Biochemist: The target is large ribosomal subunit protein bL17, from bacteria: MRHNVHGRKFSRTSNQRRALLKGLLNSLLEHDKIKTTEAKAKTLRPLVERMITLARTDTMANRRLAFSRLGQKKTVKRLFETVAPRYAERKGGYSRIVRIGVRTGDAAMIAQIELI

The starting minibinder is: EEEEEEEEEELSEEEREALLAEIRAEMEEVESSDGEVSEEYIDEFAARADIVIDLVEKAAAEGGSDDAYEELVELEKAALDALFALLERFEEQQ

Modelled complex:
Amino acid sequence: MRHNVHGRKFSRTSNQRRALLKGLLNSLLEHDKIKTTEAKAKTLRPLVERMITLARTDTMANRRLAFSRLGQKKTVKRLFETVAPRYAERKGGYSRIVRIGVRTGDAAMIAQIELI
Amino acid sequence: EEEEEEEEEELSEEEREALLAEIRAEMEEVESSDGEVSEEYIDEFAARADIVIDLVEKAAAEGGSDDAYEELVELEKAALDALFALLERFEEQQ
């Protein structure tokens, strides 16, 4: 049952939006690639690359910030202990976007964002 | 990209407050707007959200105060939520 807190048309959607994008980030960091709309992939790319850059400096403050963004301790651990070390000698360019095709229902361009 | 070793994004308190006020105003426009959303507007707002992300990361690196740092983190969360709202509205228009 949903509560109509605040009375604004966006308050319930806000929680769902946060969960959706957090889920996309978590999936990308866990599986190295995901498929989503091109619009979302373009937005995710700088976010995930900033997460990787953040994780190259392993401090409590950075882990806390990463957890605030990801919401899952296992993904934060993977980010700092597996993903970021993978790119220790690289400065940026950790991901790419490959267009796949147009989705039938809404004609959205679907793309795969993947960690290199 | 920057000339300074200090990450060059060291804004004065006044510049930071003005920037944050601009971003908060943009977020309120997102909540109050009923119009169609273009990809161009999403890109512009994403650039604003990116600035907030930079400020949060700089504050984390500096050790930041609890109150000031938490205010930036809350602004980042709100900016990303607003960005997600624009993305969802754009996709629902399709």

Every structure and binding outcome we discuss is computed rather than measured.

The first candidate changes binder aspartate 81 to glutamine. Is predicted binding up, down, or flat?

Structural biologist: Down, sharply. Asp81, on the binder's fourth helix, hydrogen-bonds to target Ser14 and makes both a backbone hydrogen bond and a salt bridge with target Arg17. With glutamine, no reliable binding pose emerges. It is longer and uncharged, so it probably cannot keep that arrangement.

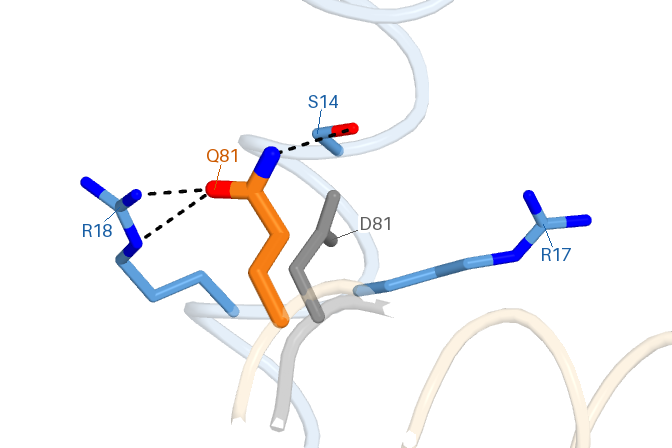
Binder aspartate 81 to glutamine, with the old side chain gray, the new one orange, and target Ser14, Arg17 and Arg18 blue. Here and below, any dashes link polar atoms that lie close in one sampled model; the description keeps to bonds found in a majority of the models.

Biochemist: Where does aspartate 54 to serine belong: stronger binder, weaker binder, or no change?

Structural biologist: Essentially no predicted change. Asp54, on the binder's third helix, forms a salt bridge with target Arg50, while serine makes no lasting contact. The bridge may be dispensable because binder Asp50 also pairs with that arginine. The starting sequence remains the working design.

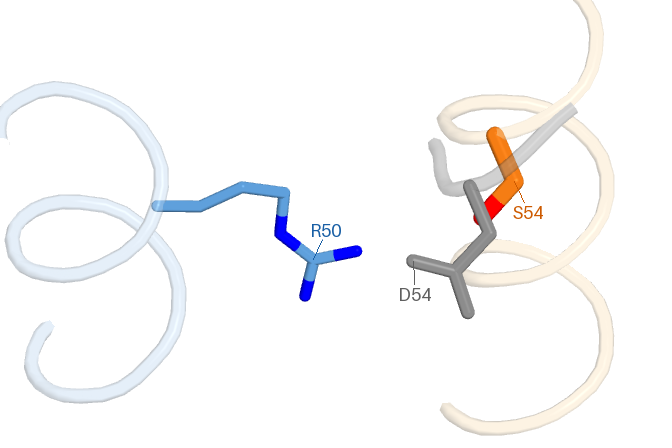
Binder aspartate 54 to serine, beside target Arg50.

Biochemist: Take isoleucine 53 to valine, leucine 83 to aspartate, alanine 85 to phenylalanine and leucine 87 to tyrosine together. Beneficial, detrimental, or neutral?

Structural biologist: Predicted to be very detrimental, with no convincing complex. Originally, binder Ile53 rests against target Arg50, Leu83 against target Thr43, Ala85 against target Arg17, and Leu87 against target Ala39, Lys40 and Thr43. Adding charge and bulk around that threonine could spoil the packing, but no single replacement can be blamed.

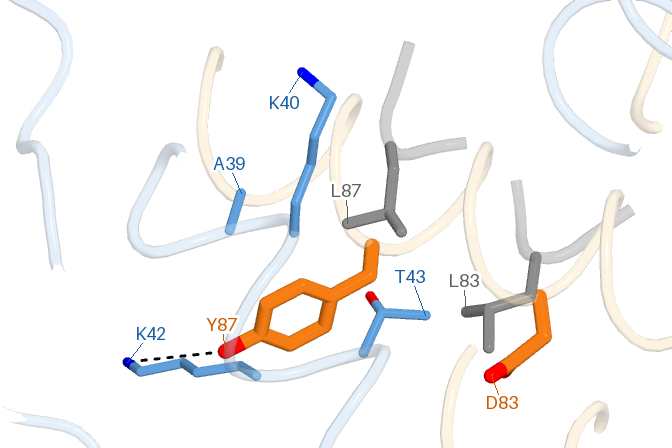
Binder leucine 87 to tyrosine and leucine 83 to aspartate, with target Ala39, Lys40, Lys42 and Thr43.

Biochemist: Evaluate alanine 60 to arginine: better binder, worse binder, or equivalent?

Structural biologist: A far worse binder in the prediction. Binder Ala60 only grazes target Ala61 and Leu65, and the arginine version has no dependable pose. A long, positive side chain probably suits this small nonpolar patch poorly.

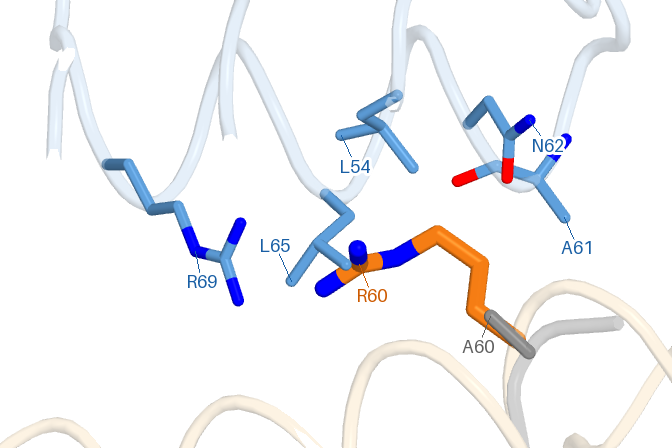
Binder alanine 60 to arginine, overlaid on the earlier pose near target Ala61, Leu65 and Arg69.

Biochemist: Does glutamate 91 to histidine make the binder stick better?

Structural biologist: No, it makes predicted binding much worse. Binder Glu91 hydrogen-bonds to target Thr37 and forms a salt bridge with target Lys40. Histidine gives no trustworthy pose, plausibly because it lacks the negative charge.

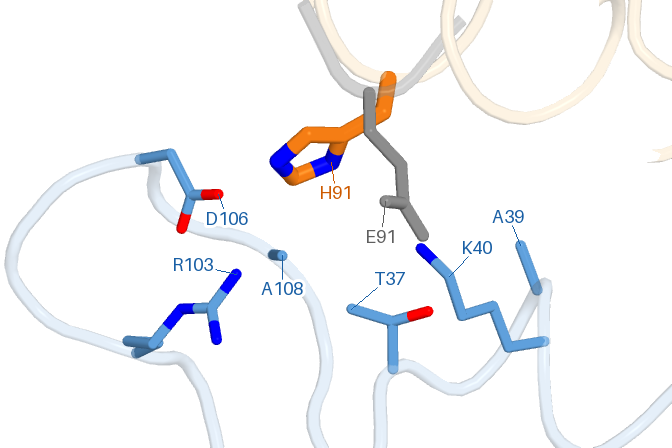
Binder glutamate 91 to histidine, overlaid on the earlier pose near target Thr37, Ala39 and Lys40.

Biochemist: Up, down, or flat after aspartate 43 to tyrosine, glutamate 76 to alanine, alanine 85 to arginine and glutamate 88 to asparagine?

Structural biologist: Modelled binding is far down, and the placement is uncertain. Binder Asp43 has no stable contact to lose, but Glu76 pairs with target Arg69, and Ala85 and Glu88 both lie against target Arg17. Removing acids and adding an arginine may collectively clash with this positive surface.

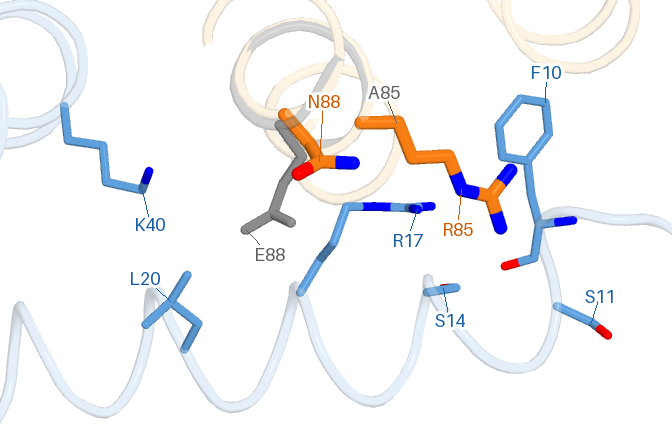
Binder glutamate 88 to asparagine and alanine 85 to arginine, overlaid on the earlier pose near target Ser14, Arg17 and Leu20.

Biochemist: Sort glutamate 91 to isoleucine: stronger, weaker, or no change?

Structural biologist: Much weaker, as computed, with no credible pose. A hydrocarbon side chain can supply neither the hydrogen bond to target Thr37 nor the salt bridge to target Lys40, which again suggests that this position needs an acid.

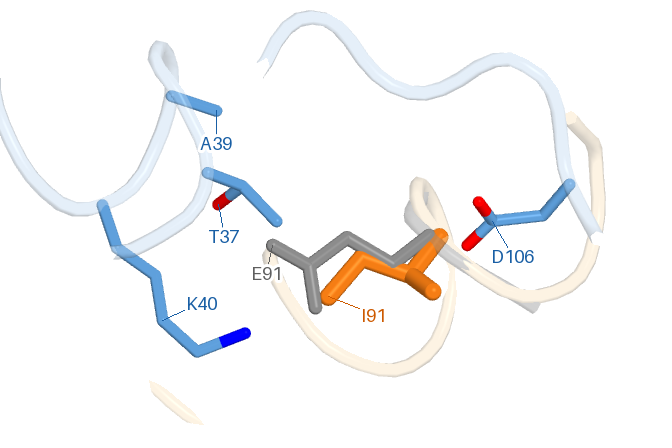
Binder glutamate 91 to isoleucine, overlaid on the earlier pose near target Thr37 and Lys40.

Biochemist: Which label fits leucine 87 to valine: beneficial, detrimental, or neutral?

Structural biologist: Detrimental to predicted binding. The leucine sits against target Ala39, Lys40 and Thr43. With valine, the binder adopts a different pose, and this residue meets target Thr43 and Leu47. In this sequence, the shorter side chain may not hold the original placement.

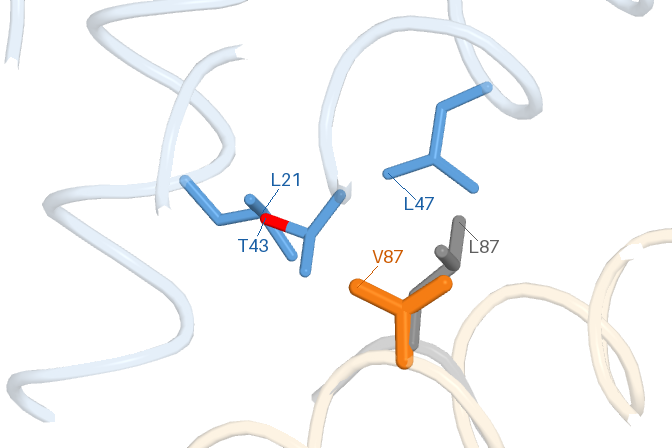
Binder leucine 87 to valine, with the old binder overlaid on the new pose near target Leu21, Thr43 and Leu47.

Biochemist: Does binding improve with glutamate 31 to glutamine, aspartate 43 to threonine, isoleucine 53 to leucine and glutamate 91 to arginine?

Structural biologist: No, it is expected to be far worse, and no clear pose appears. In the working design, Glu31 only brushes target Phe10, Asp43 has no steady partner, and Ile53 leans on target Arg50. Arginine at binder position 91 reverses the charge facing target Lys40, a plausible cause, though the other replacements may contribute.

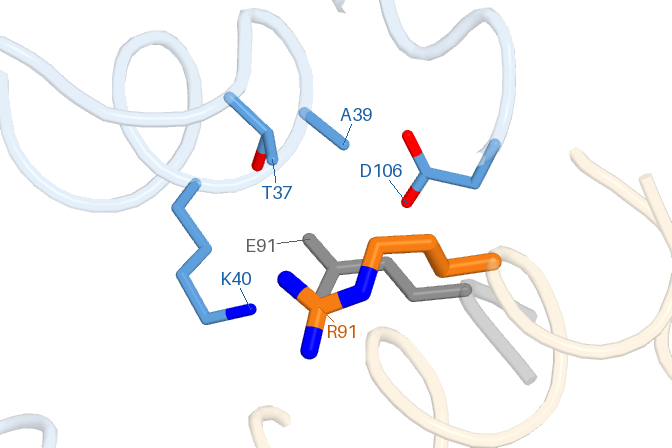
Binder glutamate 91 to arginine, overlaid on the earlier pose near target Thr37 and Lys40.

Biochemist: Is aspartate 54 to tyrosine better, worse, or equivalent?

Structural biologist: Far worse by prediction, with no reliable placement. Serine gives up the salt bridge to target Arg50 at no apparent cost, so the likelier problem is fitting a bulky aromatic ring here.

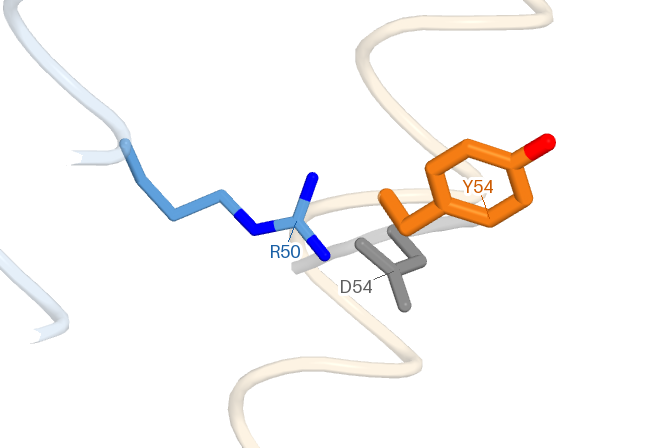
Binder aspartate 54 to tyrosine, beside target Arg50.

Biochemist: Up, down, or flat for leucine 83 to lysine?

Structural biologist: Predicted binding goes steeply down. The leucine packs against target Thr43, whereas lysine only skims target Lys42 and Pro46. Binder Glu91 gains a hydrogen bond to the backbone of target Ala39, but binder Asp50 loses its bridge to target Arg50, and binder Phe84 and Leu87 come off target Leu21 and Ala39, respectively. A charge here seems to disturb the wider interface.

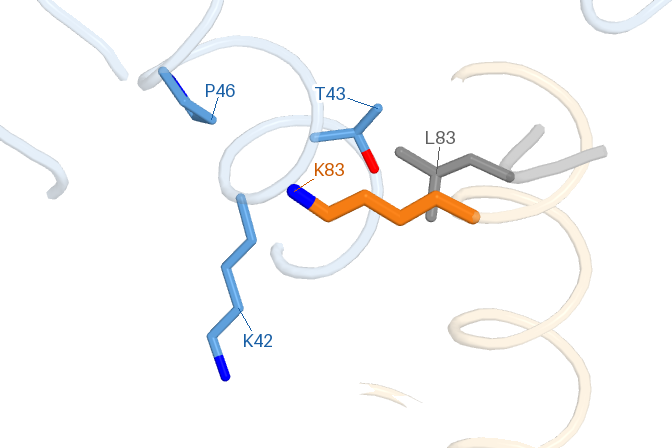
Binder leucine 83 to lysine, with target Lys42, Thr43 and Pro46.

Biochemist: Stronger, weaker, or no change with aspartate 43 to tyrosine, glutamate 76 to leucine, phenylalanine 90 to tyrosine and glutamate 91 to glutamine?

Structural biologist: Much weaker in the model, without a convincing complex. Binder Asp43 and Phe90 have no persistent contacts beforehand, but the two glutamates pair with target Arg69 and Lys40. Losing those charges could explain the drop, although the effects cannot be separated.

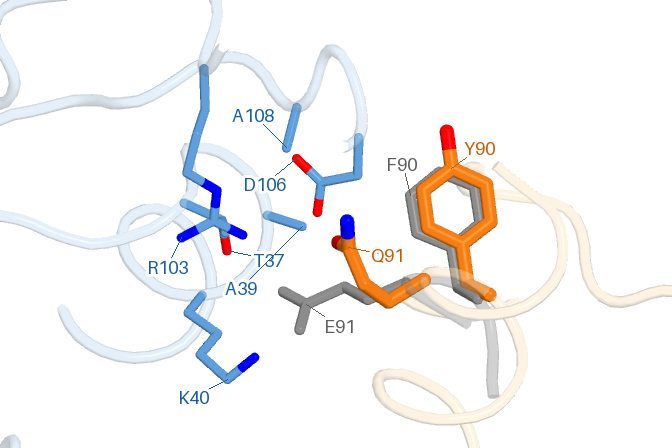
Binder glutamate 91 to glutamine and phenylalanine 90 to tyrosine, overlaid on the earlier pose near target Thr37, Ala39 and Lys40.

Biochemist: Choose a label for aspartate 43 to proline: beneficial, detrimental, or neutral.

Structural biologist: Beneficial to predicted binding, so Pro43 enters the working design. Neither residue keeps hold of the target, so contacts do not explain the gain. Proline restricts the backbone and might help position the binder's third helix, but that is conjecture.

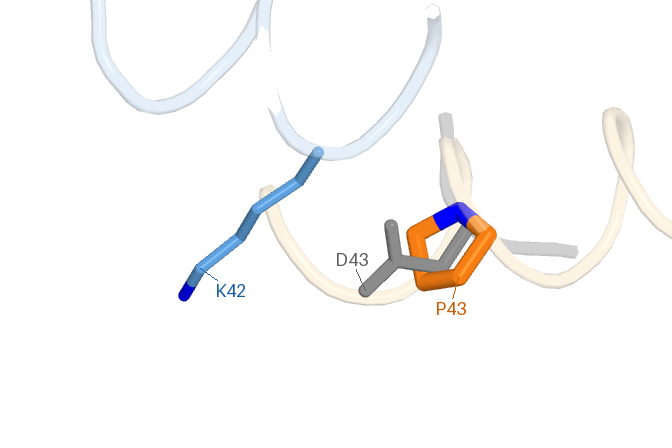
Binder aspartate 43 to proline, with target Lys42.

Biochemist: With Pro43 in place, evaluate leucine 87 to valine: better, worse, or equivalent?

Structural biologist: A better binder, as modelled, and Val87 is carried forward. This time valine keeps the leucine's contacts with target Ala39, Lys40 and Thr43. The same replacement hurts without Pro43, so its value depends on the background. Perhaps the proline steadies a pose in which valine fits well.

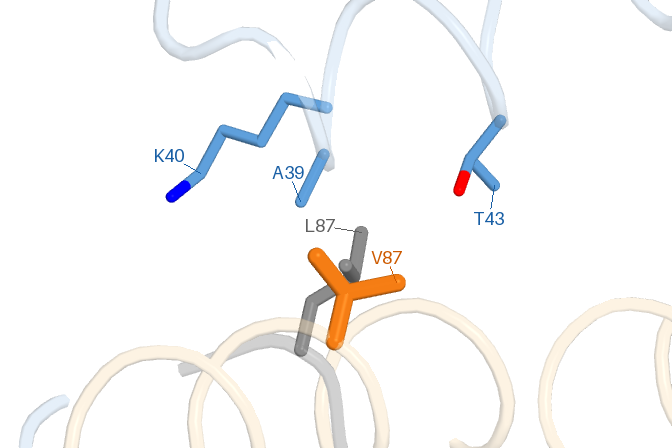
Binder leucine 87 to valine, with target Ala39, Lys40 and Thr43.

Biochemist: Does it stick better with alanine 78 to serine, phenylalanine 84 to methionine, alanine 85 to leucine and glutamate 91 to aspartate?

Structural biologist: Yes, predicted binding improves, and all four join the working design. Binder Ser78 hydrogen-bonds to target Arg18, which alanine hardly reaches. Flexible Met84 lies against target Leu20 and Leu21, where phenylalanine meets target Leu21, Thr43 and Leu44. Binder Leu85 keeps the contact with target Arg17 and offers more nonpolar surface. Binder Asp91, still an acid, preserves the bonds to target Thr37 and Lys40, and neighbouring Phe90 now rests on target Ala39. The credit belongs to the set.

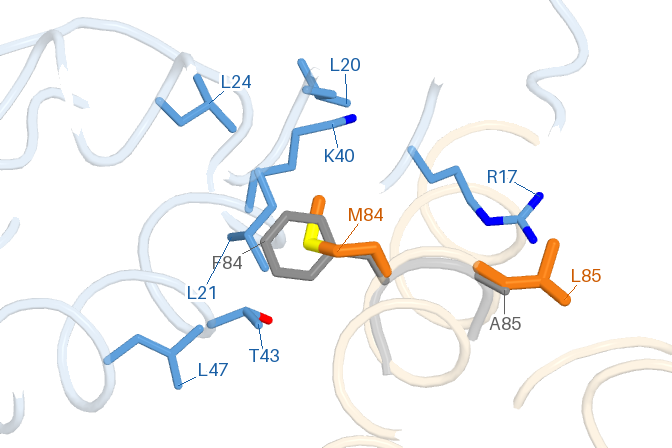
Binder phenylalanine 84 to methionine and alanine 85 to leucine, with target Arg17, Leu20, Leu21 and Thr43.

Biochemist: Up, down, or flat after glutamate 3 to arginine, isoleucine 53 to glutamate, glutamate 57 to alanine and glutamate 88 to methionine?

Structural biologist: Far down in the prediction, with no dependable pose. Binder Glu3 has no regular partner, but Ile53 packs against target Arg50. Binder Glu57 bridges target Arg50 and Arg69, and binder Glu88 pairs with target Arg12. Removing those bridges while charging a nonpolar contact is probably costly, though no one replacement is isolated.

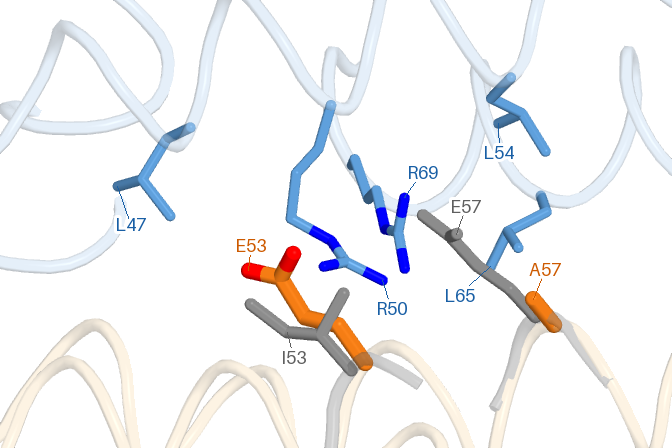
Binder isoleucine 53 to glutamate and glutamate 57 to alanine, overlaid on the earlier pose near target Arg50, Leu54 and Arg69.

Biochemist: Which bin for valine 87 to isoleucine: stronger, weaker, or no change?

Structural biologist: Weaker, as computed. Both residues touch target Ala39, Lys40 and Thr43, and binder Glu88 even gains contact with target Arg17. The contacts do not account for the loss, though the larger side chain may fit less comfortably in this background.

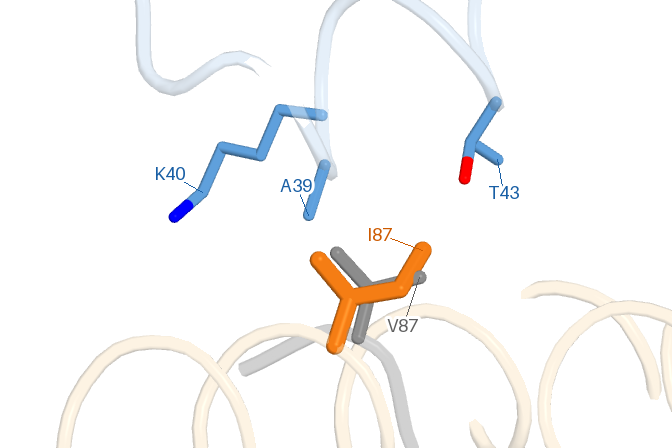
Binder valine 87 to isoleucine, with target Ala39, Lys40 and Thr43.

Biochemist: Is glutamate 1 to aspartate beneficial, detrimental, or neutral?

Structural biologist: Predicted to be about neutral, so the working design keeps Glu1. Neither acid engages the target steadily from the tip of the binder chain, and the charge is unchanged.

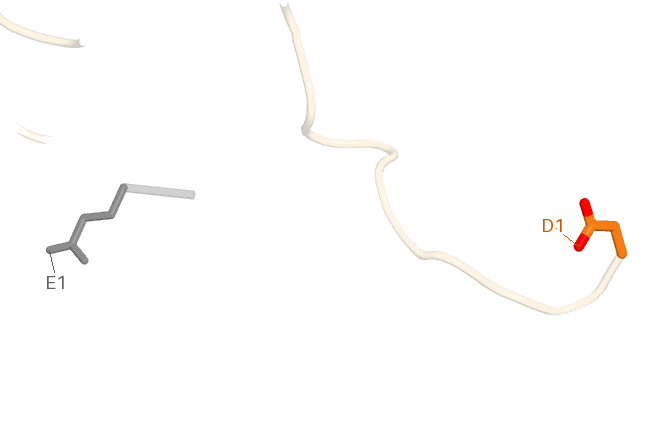
Binder glutamate 1 to aspartate, with the old binder overlaid on the new pose and no target residue close enough to draw.

Biochemist: Evaluate valine 87 to alanine: better, worse, or equivalent?

Structural biologist: A worse binder in the model. Alanine still touches target Ala39 and Lys40 but loses target Thr43, and new contacts from binder Glu57 to target Leu65 and binder Glu88 to target Arg17 do not compensate. Alanine seems too small to fill the site.

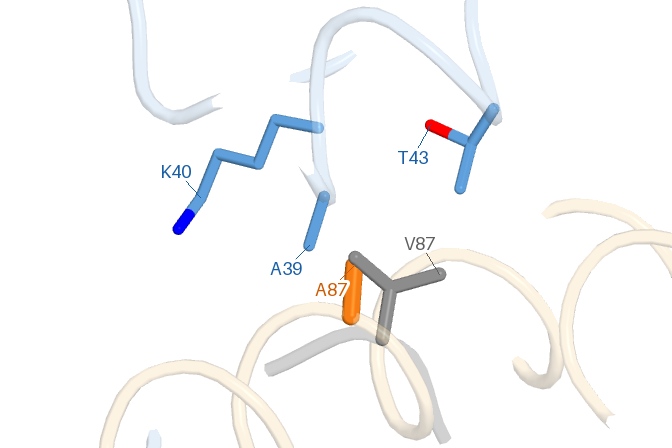
Binder valine 87 to alanine, with target Ala39, Lys40 and Thr43.

Biochemist: Which design comes out best overall?

Structural biologist: The working design, with far better predicted binding than the start. It carries Pro43, Ser78, Met84, Leu85, Val87 and Asp91, and its interface is modelled with confidence.

Its sequence is: EEEEEEEEEELSEEEREALLAEIRAEMEEVESSDGEVSEEYIPEFAARADIVIDLVEKAAAEGGSDDAYEELVELEKSALDALMLLVERFDEQQ

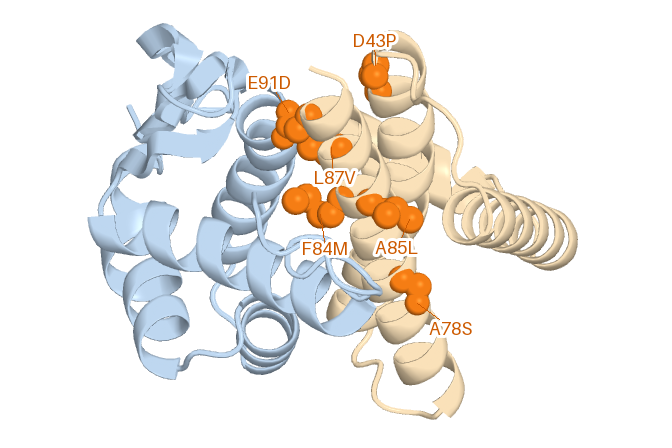
The whole final complex, with the target pale blue, the binder pale orange, and side chains that differ from the start as orange spheres.

Biochemist: What does this target want from a binder?

Structural biologist: The predictions favor acids around a nonpolar core, carried on the binder's third and fourth helices. The clearest needs are Asp81 facing target Ser14 and Arg17, and an acid at position 91 facing target Thr37 and Lys40. Binder Asp50, Glu57 and Glu76 engage the patch formed by target Arg50 and Arg69, binder Glu88 pairs with target Arg12, and binder Glu74 and Ser78 meet target Arg18, though none of these is tested alone.

In the core, binder Leu80, Leu83 and Met84 cover target Leu20, Leu21, Thr43 and Leu47, with binder Ile53, Val56 and Leu85 adding nonpolar contacts nearby. Binder position 87 favors valine over leucine, isoleucine and alanine, provided Pro43 is present.

The predictions argue against removing the binder's acids at 81 or 91, placing a positive side chain at 60 or 83, or putting a bulky ring at 54, where a small polar residue is enough.